Fitting a minibinder to ribosome-binding factor A

The site on ribosome-binding factor A from Candidatus Hakubella thermalkaliphila poses a problem of mixed chemistry. Greasy phenylalanine and methionine side chains sit in loops beside strands bearing threonines, while the nearby helices mix leucine and isoleucine with polar and charged groups. A binder has to cover the nonpolar surface while giving partners to any polar atoms it cuts off from water.

The target sequence is: MVRVKSIRVQRLEETIKEELSQLLHQKIKDPRIGFVTITDVELSPDLRRAVIFITIMGDDEEKEKTMAGLKSALGFLRGELDQRLKLKCSPALEFNLDRSIDKGLRIASLLKEIDRE

The starting binder, a helical protein of 87 residues, is: SEEEIKKAIKEARKVLKKLKEKVEKNPEGGGKYALFLIHFKNFLRNVFYNKEVFKKAYRKAVKEFKEIDDPDVEELLRLLKKLIEIV

This is the structural model for those sequences.
């Protein structure tokens, strides 16, 4: 059974999503990292880990290079996130590819985010 | 200029809405459109921060999404190129 997330957890997930999206485009200069879009953030129940779901523009080789670059940047991104959220200990980050979009899943929720201009 | 940029973004949002409605009508066939849409929104939010990254992203977008063969996708790609040139 999946438990319903609290509003506070949902808000923190959205804040992490927004801040990391900016960091990826503003601060990262690693040439291995291509054009990355964050589609979802899932915090662990103890708030100590965050899984960042992404989609990457490009072929399999470009996706592999981007994943390698993101893994090498985890410490930097966590440190920058600490500063932006003013947290003593931000969650540990992990990047996963979002396969649900490729299969046409979750289209309605993504379209809703497009309207939030 | 800021006015040219605002105009191009406004035009892009109109075509985005049109394309979003297309996906809503045919959600099972909309996977490539959904991928295009989420990347394009991300592009619009971030185009001002690193012009060279977005030139590279434009070239990848043309290559990856050319097979959609949809005039609205082509118009968004044209507006993307225009934004890169005027930013």
């Amino acid at each position: 059974m999946v438990r319903v997330k609290s509003i506070r957890v949902q808000r923190l997930e959205e804040t992490i999503k927004e801040e990391l999206s900016q960091l990826l485009h503003q601060k990262i200069k690693d040439p291995r990292i291509g054009f990355v879009t964050i589609t979802d953030v899932e915090l662990s129940p103890d708030l100590r880990r965050a899984v960042i779901f992404i989609t990457i523009m490009g072929d399999d080789e470009e996706k592999e290079k981007t994943m390698a670059g993101l893994k090498s940047a985890l410490g930097f991104l966590r440190g920058e996130l600490d500063q932006r959220l003013k947290l003593k200990c931000s969650p540990a980050l992990e990047f996963n590819l979002d396969r649900s979009i490729d299969k046409g899943l979750r289209i309605a929720s993504l379209l809703k985010e497009i309207d939030r201009e | 200029s800021e006015e040219e940029i605002k105009k191009a973004i406004k035009e892009a949002r109109k075509v985005l809405k049109k394309l979003k409605e297309k996906v809503e009508k045919n959600p099972e066939g909309g996977g490539k459109y959904a991928l295009f849409l989420i990347h394009f929104k991300n592009f619009l939010r971030n185009v001002f921060y690193n012009k060279e990254v977005f030139k590279k992203a434009y070239r990848k977008a043309v290559k990856e999404f050319k097979e959609i063969d949809d005039p609205d996708v082509e118009e968004l790609l044209r507006l993307l190129k225009k934004l890169i040139e005027i930013v």

All structures and outcomes here are predicted by computation, and none is measured in a laboratory. Each round applies one or more mutations to the best design so far and compares the result with that design.

1. F43G, in binder helix 2, ranks far worse than the starting design. Binder F43 rests against target F35, and with glycine there the calculation finds no reliable binding arrangement. Glycine removes the aromatic contact and also tends to loosen helices, so either effect could be responsible.

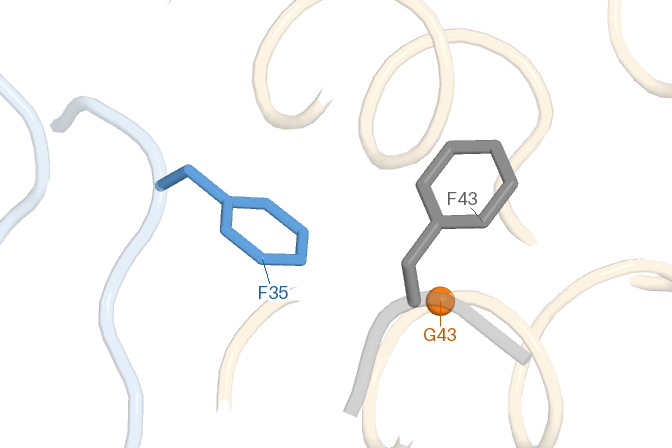
F43G is laid onto the earlier design's pose near target F35, with the old side chain gray, the new residue orange and the target blue. Only one of the repeated predictions is pictured each time, with dashes for its possible hydrogen bonds; only those that persist from model to model count as bonds in the text.

2. L35I, H39W and Y49N, all in helix 2, together score far below the starting design. Originally, binder L35 touches target T55 and I101, and binder Y49 meets target Q26. Binder H39 nestles among target F35, T55, I56 and M57 and hydrogen-bonds to target T37. The variant cannot be placed with confidence. Tryptophan may be too large for the histidine's niche, but its effect is not isolated.

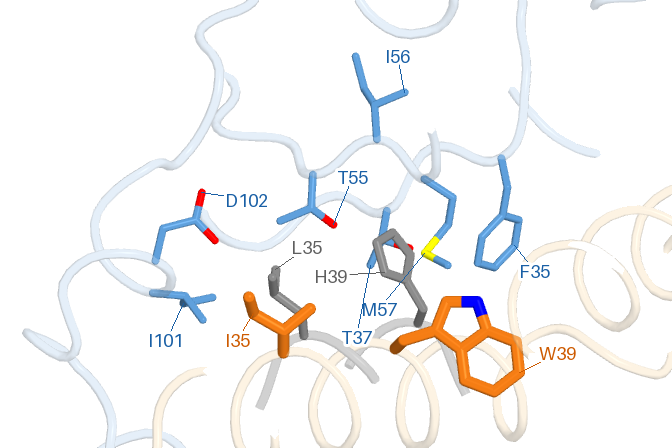
H39W and L35I are shown with target F35, T37, T55, M57 and I101.

3. N46Y in helix 2 and E64A in helix 3 jointly underperform in silico. Binder N46 lies against target H25, and binder E64 hydrogen-bonds to the backbone of target G58, which an alanine side chain cannot do. The new complex is too uncertain to show which mutation is costly.

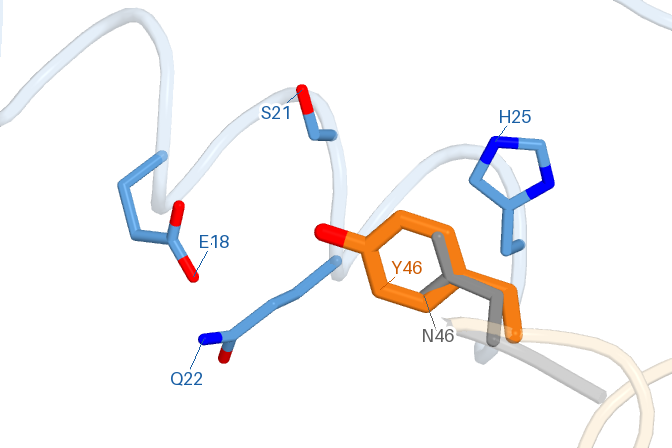
N46Y is shown with target E18, S21, Q22 and H25.

4. E64Q is predicted to be harmless, ranking about level with the starting design, and is not adopted. Glutamine preserves the hydrogen bond to the backbone of target G58, suggesting that this position does not need a negative charge.

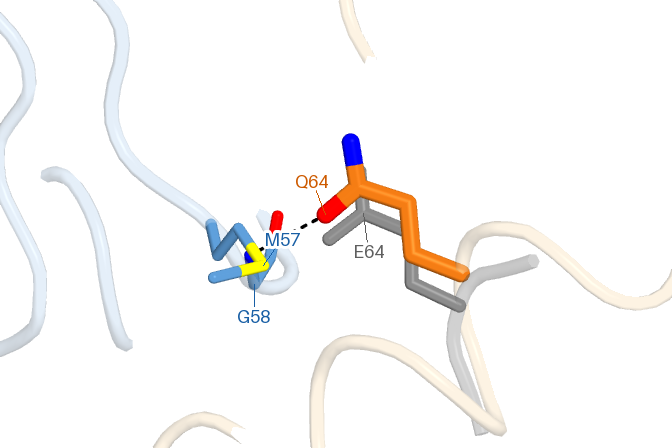
E64Q appears beside target M57 and G58.

5. N42Y, in helix 2, is strongly disfavored by the calculation. Binder N42 hydrogen-bonds to target H25, T37 and the V36 backbone while fitting against target F35 and T37. With tyrosine, no dependable pose emerges. The likely problem is a large ring in a snug, partly polar space.

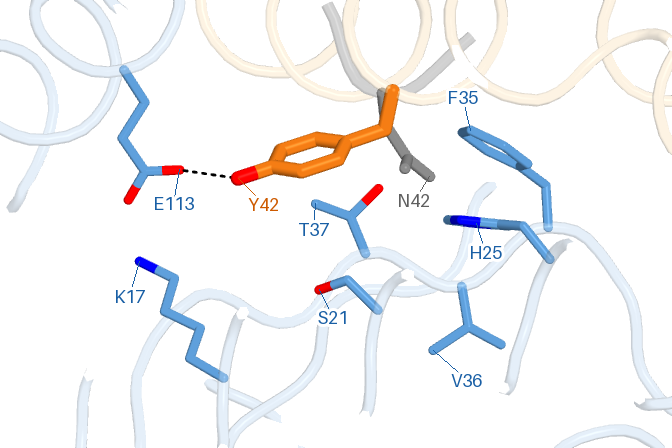
N42Y is drawn among target H25, F35, V36 and T37.

6. H39W, K41W and K60M together rank far worse. They replace the histidine that bonds to target T37, the helix 2 lysine that bonds to the target E113 backbone, and the helix 3 lysine that forms a salt bridge with target E62. The variant's placement is uncertain, but added nonpolar bulk seems a poor exchange for these polar interactions.

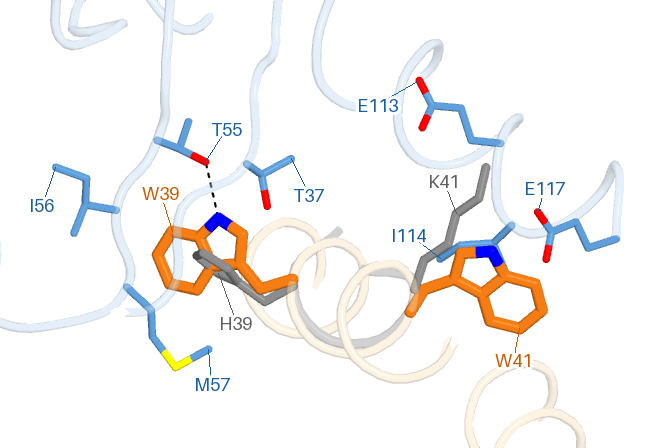
H39W and K41W are shown with target T37, T55, M57, E113 and I114.

7. H39M, N46M and K60V underperform by a wide margin in silico, leaving no trustworthy model of the complex. Methionine cannot reproduce the bond from binder H39 to target T37, valine cannot pair with target E62, and the partner of target H25 changes too. Every replacement of binder H39 has accompanied a large drop, though always alongside other mutations.

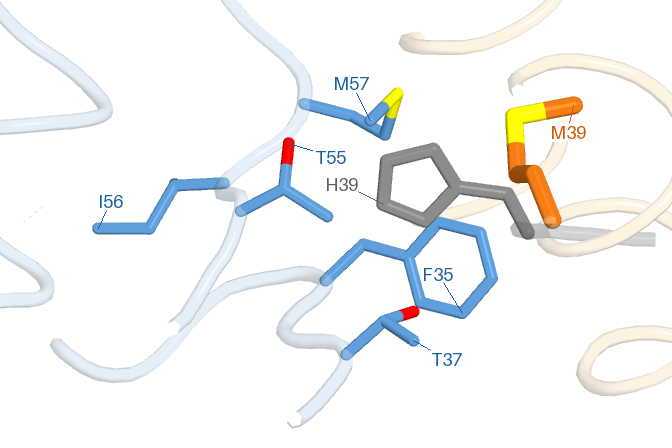
H39M is drawn among target F35, T37, T55, I56 and M57.

8. N42K and the helix 3 mutation F54L score far below the start, which remains the best design so far. Both original residues touch target F35, and the variant has no convincing pose. A long, charged lysine plausibly fits position 42 as poorly as tyrosine does, although F54L may contribute.

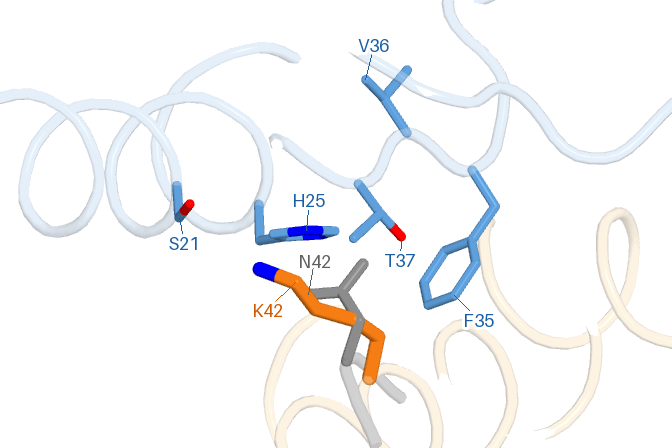
N42K appears with target S21, H25, F35, V36 and T37.

9. A34V and N42T, both in helix 2, outperform the starting design in silico and are carried forward. Binder A34 only grazes target I107, whereas valine reaches target I107, L110 and L111. Binder T42 keeps contact with target F35 and the hydrogen bond to target T37, giving up the bonds to target H25 and V36. Fuller coverage of the nonpolar helix face may explain the gain, with compact threonine fitting where larger residues do not, but neither mutation is tested alone.

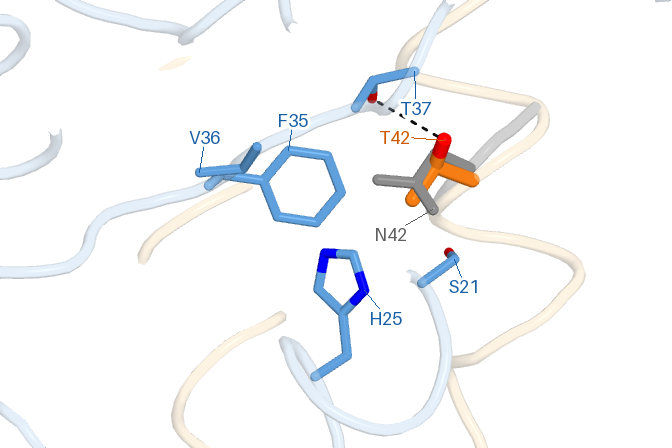
N42T is shown with target S21, H25, F35, V36 and T37.

10. L35E, I38L and F43M, along helix 2, are favored by the calculation and join the best design so far. Binder E35 trades nonpolar contacts with target T55 and I101 for a hydrogen bond to T55. Binder position 38 shifts from target T37 to L110 while keeping target I114. Binder F43 by now only brushes target F35, and flexible methionine settles against both that ring and target M57. Elsewhere, binder H39 gains packing against target T37, and binder K41 a salt bridge to target E117. The credit belongs to the set.

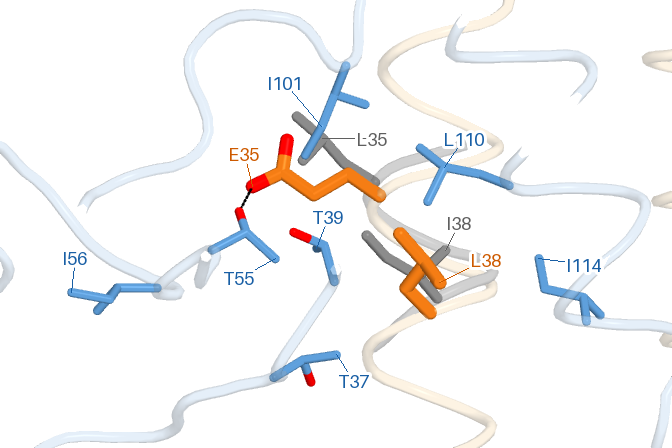
I38L and L35E are drawn with target T37, T55, I101, L110 and I114.

11. N46Y, this time alone, ranks better and is kept. Where asparagine touches only target H25, tyrosine spreads across target S21, Q22 and H25 and hydrogen-bonds to the Q22 backbone. This apparently outweighs losing the salt bridge from binder K41 to target E117. The drop in round 3 may therefore reflect E64A or the different surrounding sequence.

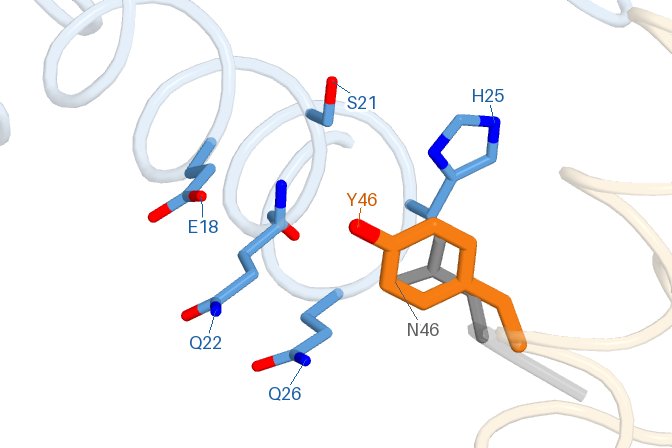
N46Y appears with target S21, Q22, H25 and Q26.

12. E35D, K41V and T42I are predicted to be very harmful together, and the binder cannot be positioned reliably. Isoleucine lacks the hydroxyl with which binder T42 bonds to target T37. Valine cannot replace the bonds from binder K41 to the backbone of target E113, I114 and R116, and aspartate may be too short to reach target T55. Any of these losses could matter.

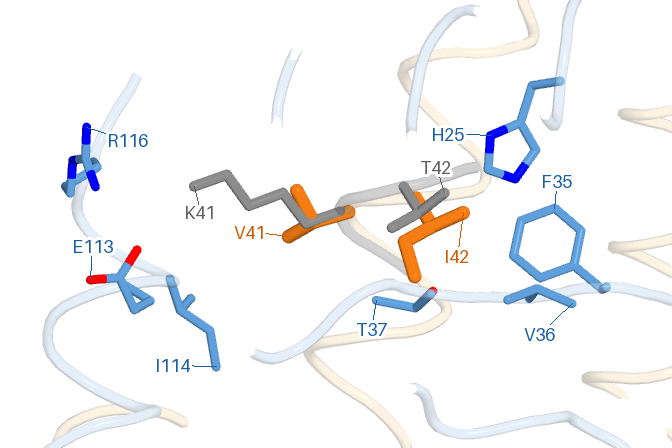
K41V and T42I are laid onto the earlier design's pose near target F35, T37, E113, I114 and R116.

13. K41R and F54N score above the best design so far, and both are retained. Arginine keeps the backbone bonds to target E113, I114 and R116 and the packing against I114, despite approaching the like charge of target K17. Binder N54 gives up the phenylalanine's contacts with target H25 and F35, while binder Y46 gains a hydrogen bond to target S21. That bond may help, since the contacts at the mutated positions do not explain the gain.

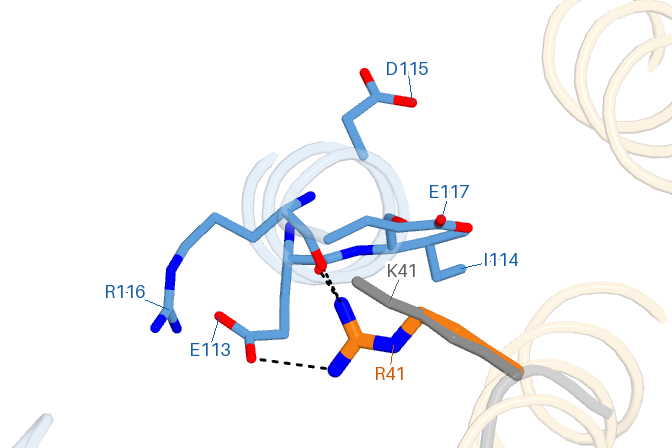
K41R is shown beside target E113 through E117.

14. L38F, A61K and E64F rank far worse, with no credible pose. Beforehand, binder L38 lies against target I114, binder A61 and E64 in helix 3 touch target M57, and E64 bonds to the target G58 backbone. Larger side chains may crowd these contacts, and phenylalanine cannot supply the hydrogen bond.

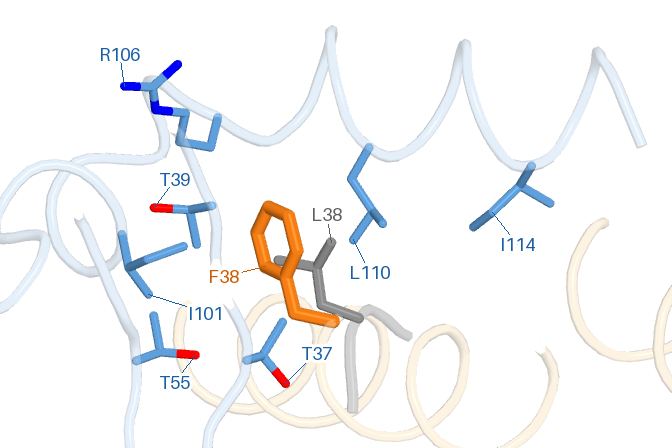
L38F is drawn among target T37, T55, I101, L110 and I114.

15. V53L and E67D, in helix 3, are disfavored by the calculation. Neither original residue has a lasting target contact, nor does binder D67. Binder L53 now reaches target F35, and binder V34, E35 and L38 gain contacts with target I101, T55 and L110, respectively. However, binder Y46 loses its bond to target S21. A broader interface does not guarantee a better rank.

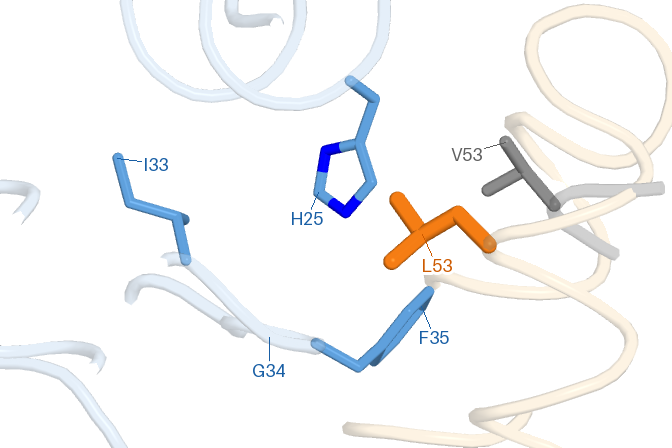
V53L appears with target H25, I33, G34 and F35.

16. E24M, in helix 1, underperforms in silico. Methionine keeps the glutamate's contact with target L111 and adds target A108. Elsewhere, binder Y49 picks up target Q22 and binder N54 picks up target F35, but binder Y46 loses its hold on target S21 and its bond to the target Q22 backbone. A local gain may be offset by a shift in how the binder sits.

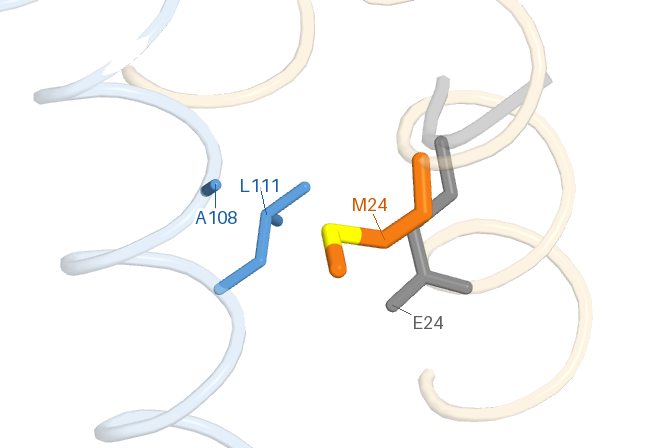
E24M is shown beside target A108 and L111.

17. V53L, now by itself, scores below the best design so far, so the drop does not require E67D. Leucine here touches target H25, and binder V34, E35 and L38 make the same gains as in round 15. Binder Y46 again loses its bond to target S21, and binder E64 slips off target M57. The extra bulk may nudge the interface out of its preferred alignment.

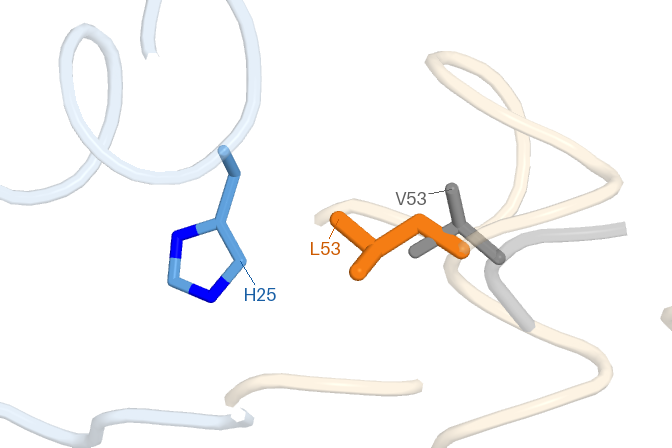
V53L is drawn next to target H25.

18. R41K, which restores lysine while leaving binder N54, is predicted to be harmful. Lysine bonds to the same target backbone positions and avoids target K17, so local contacts do not explain the result. Binder E35, Y49 and N54 gain packing, but binder Y46 loses its contacts with target S21 and its bond to the target Q22 backbone. This round isolates a preference for arginine, perhaps through its effect on the overall pose.

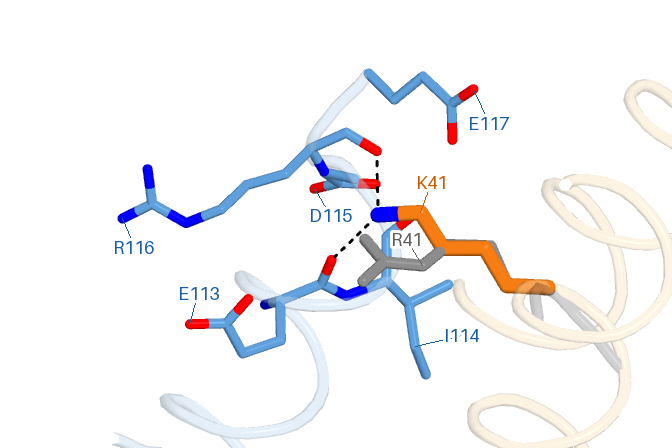
R41K is shown beside target E113 through E117.

The best design overall comes from round 13. It carries A34V, L35E, I38L, K41R, N42T, F43M, N46Y and F54N, ranks far better than the start, and has a confidently predicted interface.

Its sequence is: SEEEIKKAIKEARKVLKKLKEKVEKNPEGGGKYVEFLLHFRTMLRYVFYNKEVNKKAYRKAVKEFKEIDDPDVEELLRLLKKLIEIV

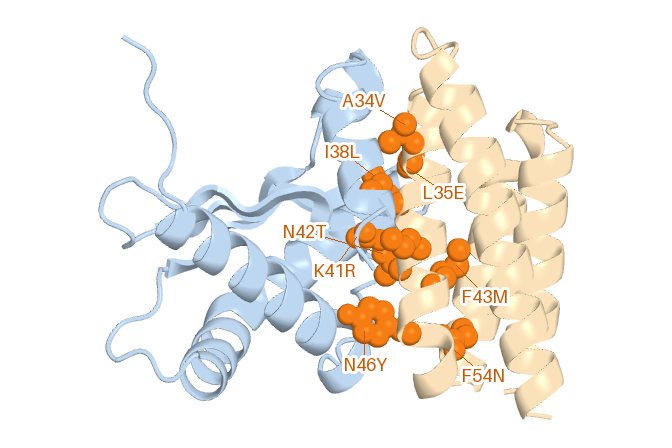
The whole final complex shows the target in pale blue and the binder in pale orange, with side chains that differ from the start as orange spheres.

Against this target, the predictions favor an interface carried by binder helix 2. At its center, H39 and a compact polar residue at 42, such as threonine, hydrogen-bond to target T37. Around them, moderately sized nonpolar side chains cover the greasy surface: binder V34, L37 and L38 on the target helix spanning I107 to I114, and binder M43 on target F35. The best-isolated preferences are tyrosine at 46, lying across target S21, Q22 and H25, and arginine at 41, bonding to the backbone around target I114. Helix 3 supports these with small A57 and A61 against target F35 and M57, a salt bridge from K60 to target E62, and glutamate or glutamine at 64 for the target G58 backbone.

The predictions disfavor glycine at 43, bulk at 42, leucine at 53, methionine at 24, and combinations that replace H39, remove the hydrogen bonds at 41 and 42, or enlarge 38, 61 and 64 together. They also disfavor extra peripheral contacts that come with the loss of the bond between binder Y46 and target S21.